# An antibody Fv against a lipoprotein: design review

The binder covers a loop of the target lipoprotein in which lysine, arginine and histidine run into a valine and an asparagine. Neighboring loops and helices surround this basic stretch with a mixture of polar, acidic and hydrophobic side chains.

Target sequence: MKKFAVVLSVPLLLSACAYFQKNPDAGEPVTDTTTQRSVNDVVACLTQVATSHNAAFKSTAIPQGQMLDFGDSNIIKVRSDNGATTYRFYAGKRHVNNLWIETAGKTCAP

Starting design: VH: QVQLVESGGGLVQPGRSLRLSCAASGFTFSKYGMHWVRQVPGKGLEWVSGISNDGSIIVYADFVKGRFTIARDNAKNSLFLQMNSLRAEDTALYYCAKEPGFNRYSPEDGIVWGQGTTVTVSS VL: AIQMTQSPSSLSASVGDRVTITCRTSQTVRKYVNWYQQKPGKAPKLLIYDANKLQSGVPSRFSGSGYGTDFTLTISSLQPEDFATYFCQQDYTYPYAFGQGTKVEIK

This is the structural model for those sequences.
């Protein structure tokens, strides 16, 4: 784990964060909690919950975790942080078919 | 071609009940959320209620909660609004409306409204 | 609930005029405003969604703008078939809400 490898990772990290934070549709998170579940376990749980609602999401790697895109600017960010996992939901446009997303954290990130 | 046809409206006395129906065709009904919207003479458009594709999530406007029940039957491509304890202020043209698709990728993903069914509540 | 206030309530204009209708919301709805056209005896027809996106099949003389609380529908060159009432609507959060309408009369 050399100094130059860390430098290469930092520019990619900053680029990704800057892009997502500049998304004009992104707001403040409506859910911002932590869980002792791993990032992978949270994402696997969200996949099961989404499937039960006949829905899917796109997963994109972000620093220390994953960004889950449910469409219409509904975003969940799941990141490893100091031995726990942060869970942040950024609500976009609300539909009767996507309201389950607002409560998915109670199931998947207790 | 997406079509929504409302029925079940009529003239009723205050305190009585009506059941509105909406027959859907031209799209995969079970994929989309559905709504009731009413147009009140002189006041314009008011959202009434919505129901998710599988019926598991239901929302109501504050003014109708407790009196109206939204339901759907996906096997029959039908949406319903059971309206109990009707009041004069419920007099309106009631529209059935299809939610747009999540990403707007196909012709069936647009917002579509029916022509409405008239409910008149009068003593 | 989010209040939607349209301005003006009505207007008269000539064919070829530029018409501007505004919609103000009582709290932010980000980009999530739709504009509808309604002709007498007909259901509302979607013109603009997500503030500025033109619905398929709608003439390009219709355009929309805005973000947050202030939104505008513009008809760049009014045509005889544009005589109608226009509504803004937010679909950001429940309960969904509509503006009171703007009646456009062709002179």
């Amino acid at each position: 784990m050399k100094k130059f490898a860390v430098v290469l990772s930092v520019p990619l990290l900053l680029s990704a964060c800057a892009y997502f934070q500049k998304n004009p549709d992104a707001g403040e998170p409506v859910t911002d909690t932590t869980t002792q579940r791993s990032v992978n376990d949270v994402v696997a749980c969200l996949t099961q919950v989404a499937t039960s609602h006949n829905a899917a999401f796109k997963s994109t790697a972000i620093p220390q975790g994953q960004m889950l895109d449910f469409g219409d600017s509904n975003i969940i960010k799941v990141r490893s942080d100091n031995g726990a996992t942060t869970y942040r939901f950024y609500a976009g446009k609300r539909h009767v078919n996507n309201l389950w997303i607002e409560t998915a954290g109670k199931t998947c990130a207790p | 071609q997406v079509q929504l046809v409302e029925s079940g409206g009529g003239l009723v006395q205050p305190g009585r009940s009506l059941r509105l129906s909406c027959a859907a065709s031209g799209f995969t009904f079970s994929k989309y959320g559905m709504h009731w919207v009413r147009q009140v003479p002189g006041k314009g458009l008011e959202w009434v209620s919505g129901i998710s594709n599988d019926g598991s999530i239901i929302v109501y406007a504050d003014f109708v909660k407790g009196r109206f029940t939204i339901a759907r039957d996906n096997a029959k491509n039908s949406l319903f609004l059971q309206m109990n304890s009707l009041r004069a202020e419920d007099t309106a043209l009631y529209y059935c409306a299809k939610e747009p698709g999540f990403n707007r990728y196909s012709p069936e993903d647009g917002i579509v409204w029916g022509q409405g069914t008239t409910v008149t509540v009068s003593s | 609930a989010i209040q939607m206030t349209q301005s003006p309530s009505s207007l008269s204009a000539s064919v070829g005029d530029r018409v501007t209708i505004t919609c103000r919301t009582s709290q932010t709805v980000r980009k999530y405003v739709n504009w509808y056209q309604q002709k007498p005896g007909k259901a509302p027809k979607l013109l603009i969604y997500d503030a500025n996106k033109l619905q398929s099949g709608v003439p390009s003389r219709f355009s929309g703008s805005g973000y947050g609380t202030d939104f505008t529908l513009t008809i760049s060159s009014l045509q005889p078939e544009d005589f109608a009432t226009y509504f803004c609507q937010q679909d950001y959060t429940y309960p969904y809400a509509f503006g009171q309408g703007t009646k456009v009369e062709i002179k």

Binder residues carry H: for the heavy chain or L: for the light chain, numbered sequentially along each and not by an antibody scheme; target residues have no prefix. All structures and binding changes here come from a model's assessment of each variant, and none is measured.

At the start, L:D91 forms a salt bridge with K93, the backbones of L:Y92 and R94 share a hydrogen bond, and H:E99 lies against H95 while bonding to the V96 backbone. Each trial mutates the incumbent, the best design so far.

## CDR-H2 and the surface around V96

Trial 1, H:S56N + H:V59A, is computed to be unfavorable, and the starting design stays. In that design, H:S56 grazes H53, and H:V59 is just within reach of V96 and L99. The variant cannot be placed reliably on the target, so there are no new contacts to explain the loss.

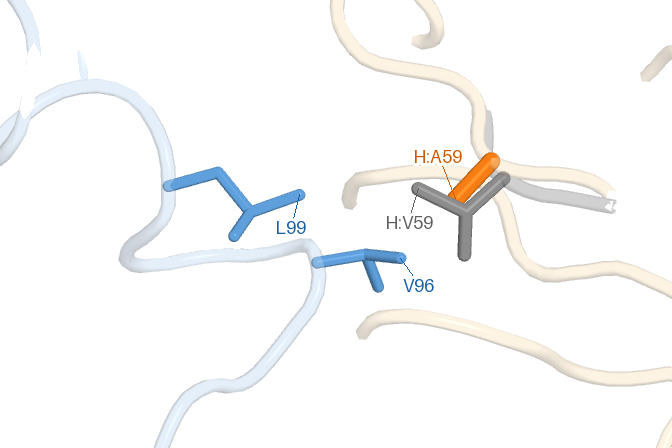
H:V59A near V96 and L99, with the old side chain in gray, the new one in orange and target residues in blue. The close-ups each come from a single predicted structure, whose polar contacts are dashed; the discussion ignores those that don't recur across predictions.

Trial 2, H:S52R + L:Y92M, comes out behind in the prediction and is dropped. H:S52 rests against V96, while L:Y92 in CDR-L3 covers G92 and bonds to the R94 backbone. Arginine may be too bulky, or methionine a poor substitute for the ring, but the variant's pose is too uncertain to tell.

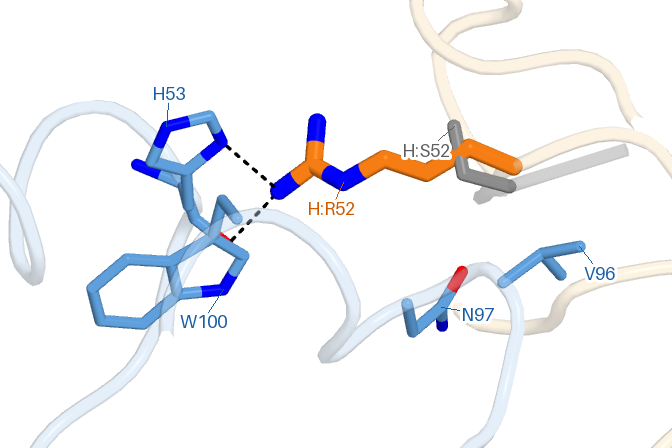
H:S52R with H53, V96, N97 and W100.

## CDR-H3 and the surface around D72

With H:F102Q + H:E108R in trial 3, predicted binding is stronger, and the pair enters the incumbent. H:F102 lies against F70, G71, H95 and N98; glutamine narrows this to H95, with which it also forms a hydrogen bond. H:E108 has no consistent partner, whereas arginine makes a salt bridge with D72. H:R104 also trades one like-charged neighbor, K93, for another, K58. Better polar matching may explain the gain, but neither mutation is tested alone.

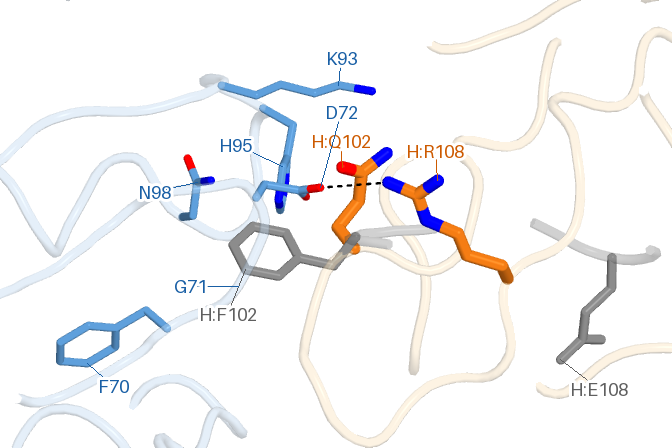
H:F102Q + H:E108R among F70, G71, D72, K93, H95 and N98.

Trial 4, H:R104M + H:R108T, leaves predicted binding about level and is not adopted. Methionine gives up the salt bridge from H:R104 to D69, escapes the positive charge of K58 and only skims G71 and D72. Threonine loses the D72 bridge. Either these bridges contribute little or relief from repulsion offsets their loss.

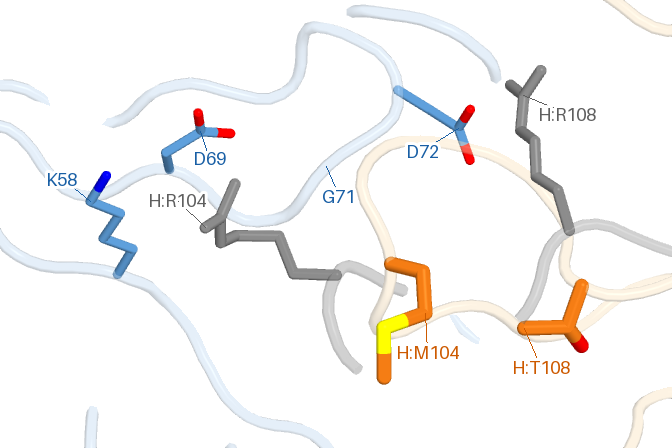
H:R104M + H:R108T with K58, D69, G71 and D72.

## Both chains along the K93 to N97 loop

In trial 5, H:G33A + L:Y32L, the modelled interface deteriorates sharply, so the incumbent stands. H:G33 in CDR-H1 sits at the edge of V96 and N97. L:Y32 in CDR-L1 lies against K93 and hydrogen-bonds to S73 and the D72 backbone, bonds that a leucine side chain cannot make. The variant has no dependable pose, and either mutation could be responsible.

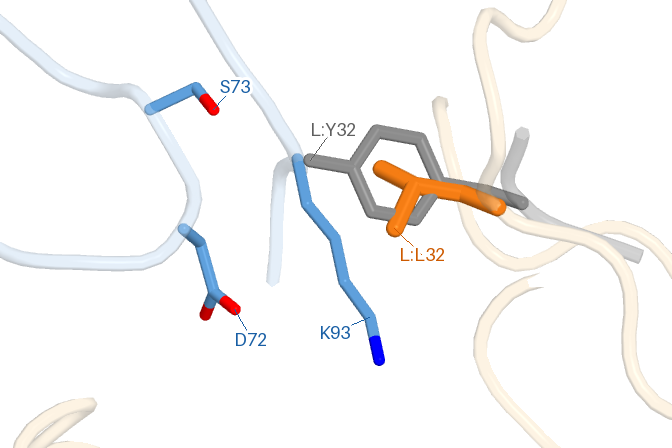
L:Y32L beside D72, S73 and K93.

Trial 6, H:I57T + L:Y94P, is computed to be favorable and is carried forward. H:T57 keeps the isoleucine's contact with L99. L:Y94 spans H95, V96 and L99 and bonds to the V96 backbone; proline instead sits against R94 and H95, and neighboring L:T93 now leans on R94. Proline may hold CDR-L3 in a shape that suits the target loop, although its share of the gain is unknown.

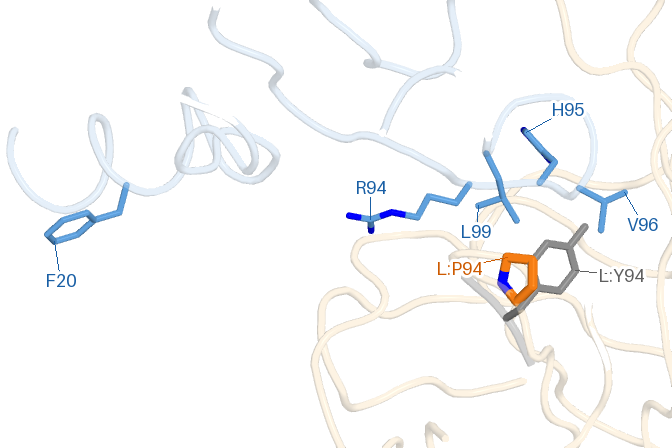
L:Y94P with F20, R94, H95, V96 and L99.

For H:Q102N + L:T93W in trial 7, predicted binding is weaker, and both are discarded. The shorter amide leaves H95 and bonds to the F70 backbone, while tryptophan touches R94 as threonine does. Contacts also appear from H:N53 to the H53 backbone and from H:V59 to V96, so the contacts give no clear reason for the decline.

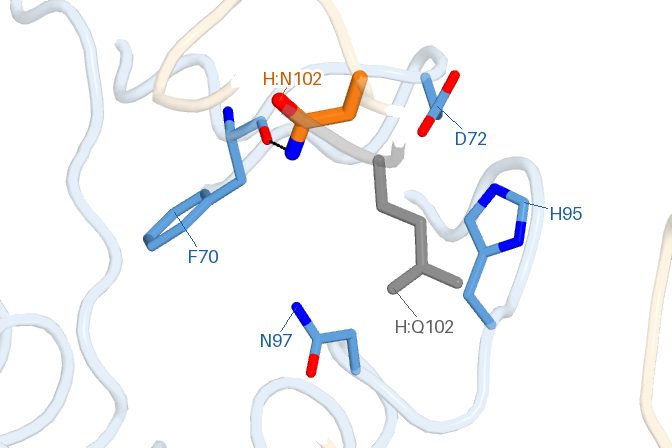
H:Q102N near F70, D72, H95 and N97.

Trial 8, H:I51V + H:R108N, is computed to be neutral, leaving the incumbent in place. Either side chain at H:51 only brushes V96. By now H:R108 sits near the like charge of K93, and asparagine removes that pairing without finding a partner. Neither position appears to carry much of the interface.

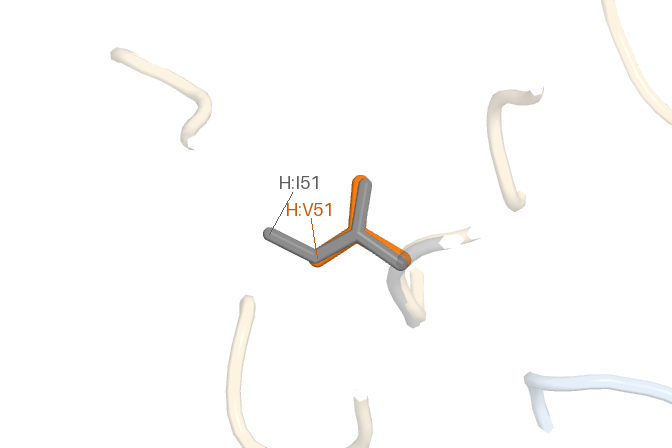
H:I51V, with no target residue close enough to be drawn.

## CDR-H2 beside S52, H53 and N54

In trial 9, H:D54N + L:Y96E, the modelled interface improves, and the variant becomes the incumbent. Aspartate and asparagine at H:54 both make only glancing contact with S52 and H53. L:Y96 skims R94, H95 and V96, while glutamate has no lasting contact, and H:H35 comes away from V96. These contacts do not explain the gain, though a longer-range attraction between glutamate and the basic loop is conceivable.

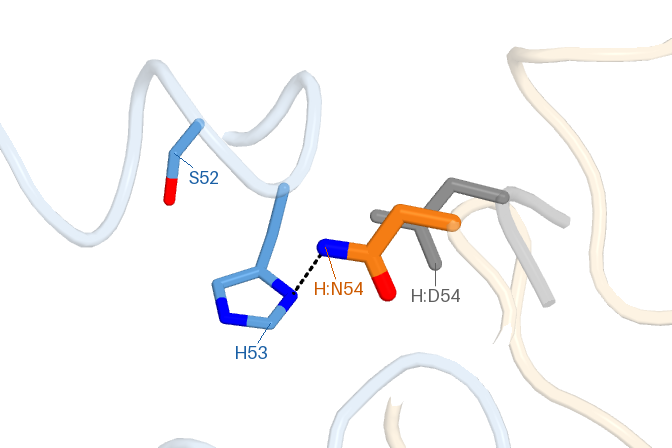
H:D54N next to S52 and H53.

Trial 10, H:N53A + L:Y92W, comes out about even in the prediction and is not kept. Alanine retains the backbone hydrogen bond to N97 but loses the packing there and the bond to the H53 backbone. Tryptophan preserves the tyrosine's contact with K93 and backbone bond to R94, and also covers G92. Another aromatic ring seems acceptable at L:92, unless opposing effects cancel.

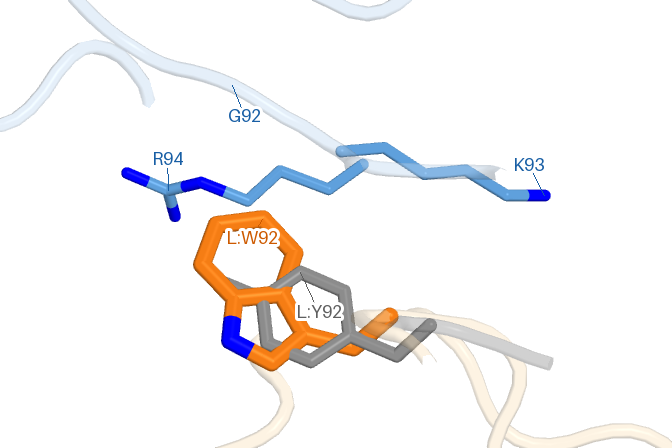
L:Y92W alongside G92, K93 and R94.

Trial 11, H:N53K + H:Q102S, comes out ahead in the prediction and takes over as incumbent. Lysine keeps the N97 contacts, lies against N54 and bonds to the N54 backbone in place of that of H53. H:N54 also settles against target N54. H:Q102 only grazes F70 at this stage, so serine loses little by having no regular partner. The longer reach of lysine is a plausible cause, but serine may contribute.

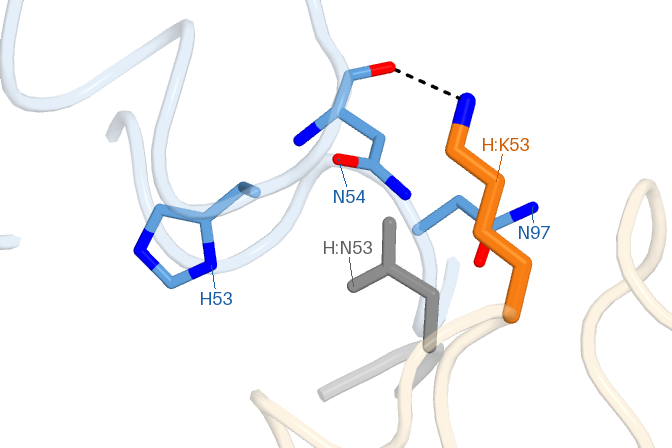
H:N53K with H53, N54 and N97.

## The heavy chain facing H95, V96 and N97

With H:G33M + H:E99D in trial 12, predicted binding is much weaker, and the pair is rejected. Methionine presses against H95, V96 and N97, where glycine makes minimal contact. Aspartate, one carbon shorter than glutamate, loses the hydrogen bonds to H95 and the V96 backbone. H:S56 also lets go of H53, and H:T57 of L99, suggesting that the binder sits differently.

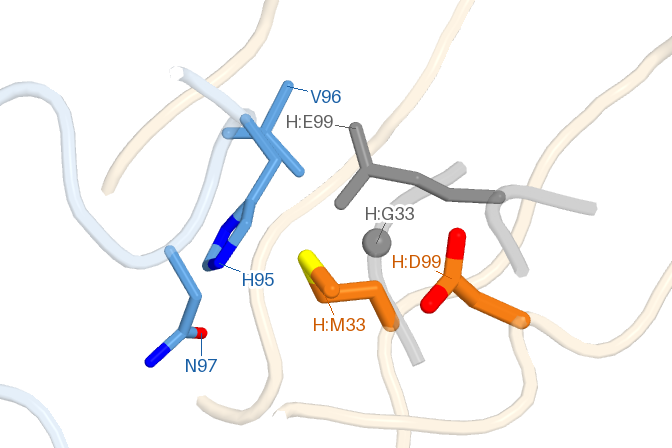
H:G33M + H:E99D facing H95, V96 and N97.

Trial 13, H:K31E + H:E99D, makes no appreciable difference to predicted binding, and the incumbent remains. H:31 just reaches N97 with either charge. H:D99 again loses the glutamate's hydrogen bonds, this time with no net cost. That points to H:G33M as the main problem in trial 12, perhaps through crowding, although the partner mutations complicate the comparison.

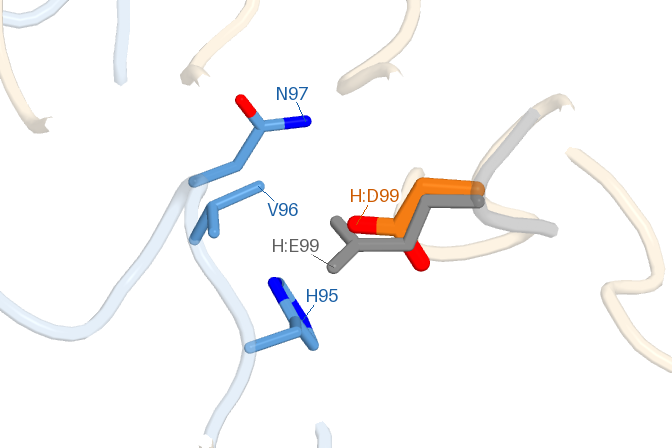
H:E99D near H95, V96 and N97.

## The CDR-H2 edge and the light chain around K93

Trial 14, H:N54D + L:R30N, is computed to be unfavorable and is set aside. Restoring aspartate removes the bond from H:N54 to the S52 backbone and its contact with N54; H:K53 and H:S56 lose contacts too. Asparagine at L:30 gives up only faint contacts with D25, S73, A91 and G92. Together with trial 9, this suggests a preference at H:54 for asparagine, whose side chain can donate a hydrogen bond as charged aspartate cannot.

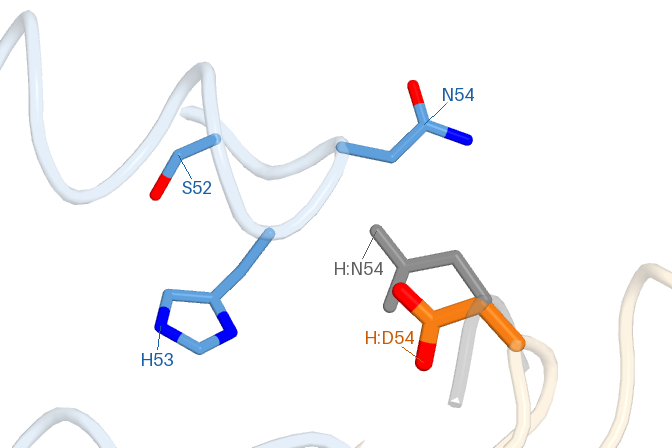
H:N54D beside S52, H53 and N54.

In trial 15, L:D91I + L:Y92N, the modelled interface deteriorates, and neither mutation is retained. Isoleucine touches K93 but lacks the aspartate's salt bridge and backbone bond to it. Asparagine loses the tyrosine's cover over G92 and K93, along with the backbone bond to R94. Both losses are credible causes, and new contacts from L:R30 to G92 do not compensate.

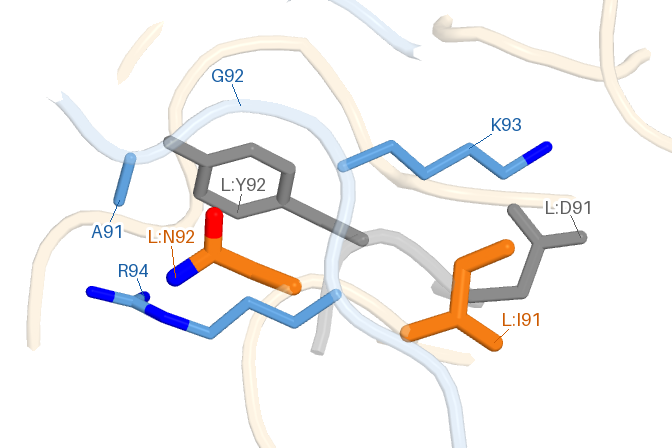
L:D91I + L:Y92N with A91, G92, K93 and R94.

Trial 16, H:G33S + L:Y32I, comes out far behind in the prediction and is dropped. Local contacts change little: serine skims V96 and N97 as glycine does, and isoleucine still meets K93. However, H:E99 loses its bond to the V96 backbone, and L:D91 its backbone bond to K93. Added bulk at H:33 may displace the loop, which would fit trials 5 and 12, but losing the tyrosine may matter as well.

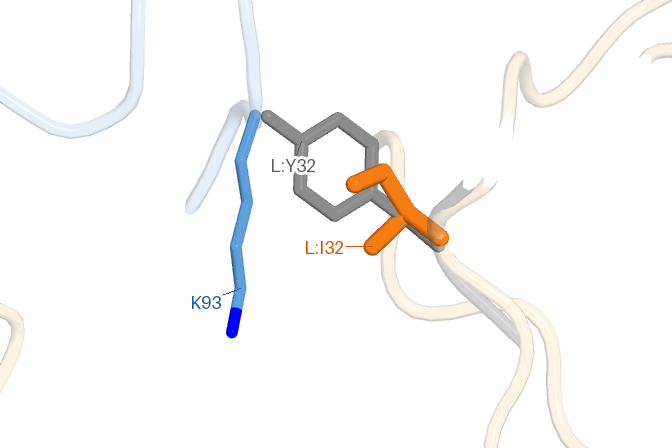
L:Y32I at K93, with the old binder laid onto the new pose.

## The interface as a whole

The best design is the one from trial 11, which accumulates H:N53K + H:D54N + H:I57T + H:F102S + H:E108R + L:Y94P + L:Y96E. Its predicted binding is far stronger than that of the start, and its interface is modelled with confidence.

Final design: VH: QVQLVESGGGLVQPGRSLRLSCAASGFTFSKYGMHWVRQVPGKGLEWVSGISKNGSTIVYADFVKGRFTIARDNAKNSLFLQMNSLRAEDTALYYCAKEPGSNRYSPRDGIVWGQGTTVTVSS VL: AIQMTQSPSSLSASVGDRVTITCRTSQTVRKYVNWYQQKPGKAPKLLIYDANKLQSGVPSRFSGSGYGTDFTLTISSLQPEDFATYFCQQDYTPPEAFGQGTKVEIK

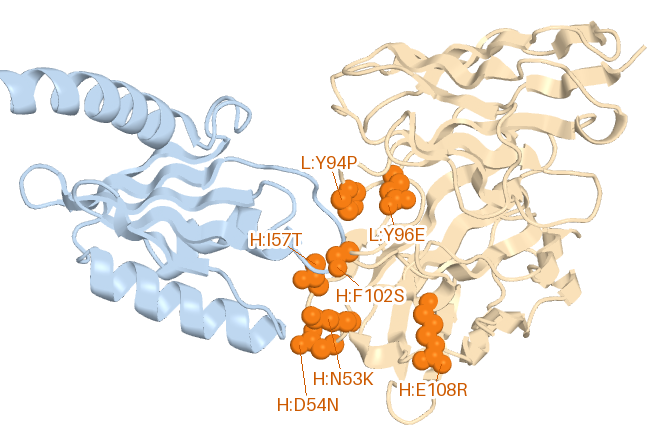
The whole final complex, with the target in pale blue, the binder in pale orange and side chains that differ from the start as orange spheres.

The predictions favor a binder that holds the G92 to N97 loop with both chains, though paired mutations make each single-position preference an inference. On the light chain, they favor an acid at L:91 for K93, aromatic rings at L:32 and L:92, and proline at L:94 against R94 and H95. On the heavy chain, they favor lysine at H:53 and asparagine at H:54 to bond with the target backbone, with small polar H:S56 at H53 and H:T57 against L99. H:E99 bonds to H95 and V96, although aspartate is tolerated in one pairing. H:102 needs no large side chain, and the arginines at H:104 and H:108 appear replaceable.

The predictions argue against a bulky residue at H:52, an acid at H:54, and stripping the acid and rings from around K93. Above all, they favor keeping glycine at H:33, since every variant with a side chain there is predicted to bind much more weakly.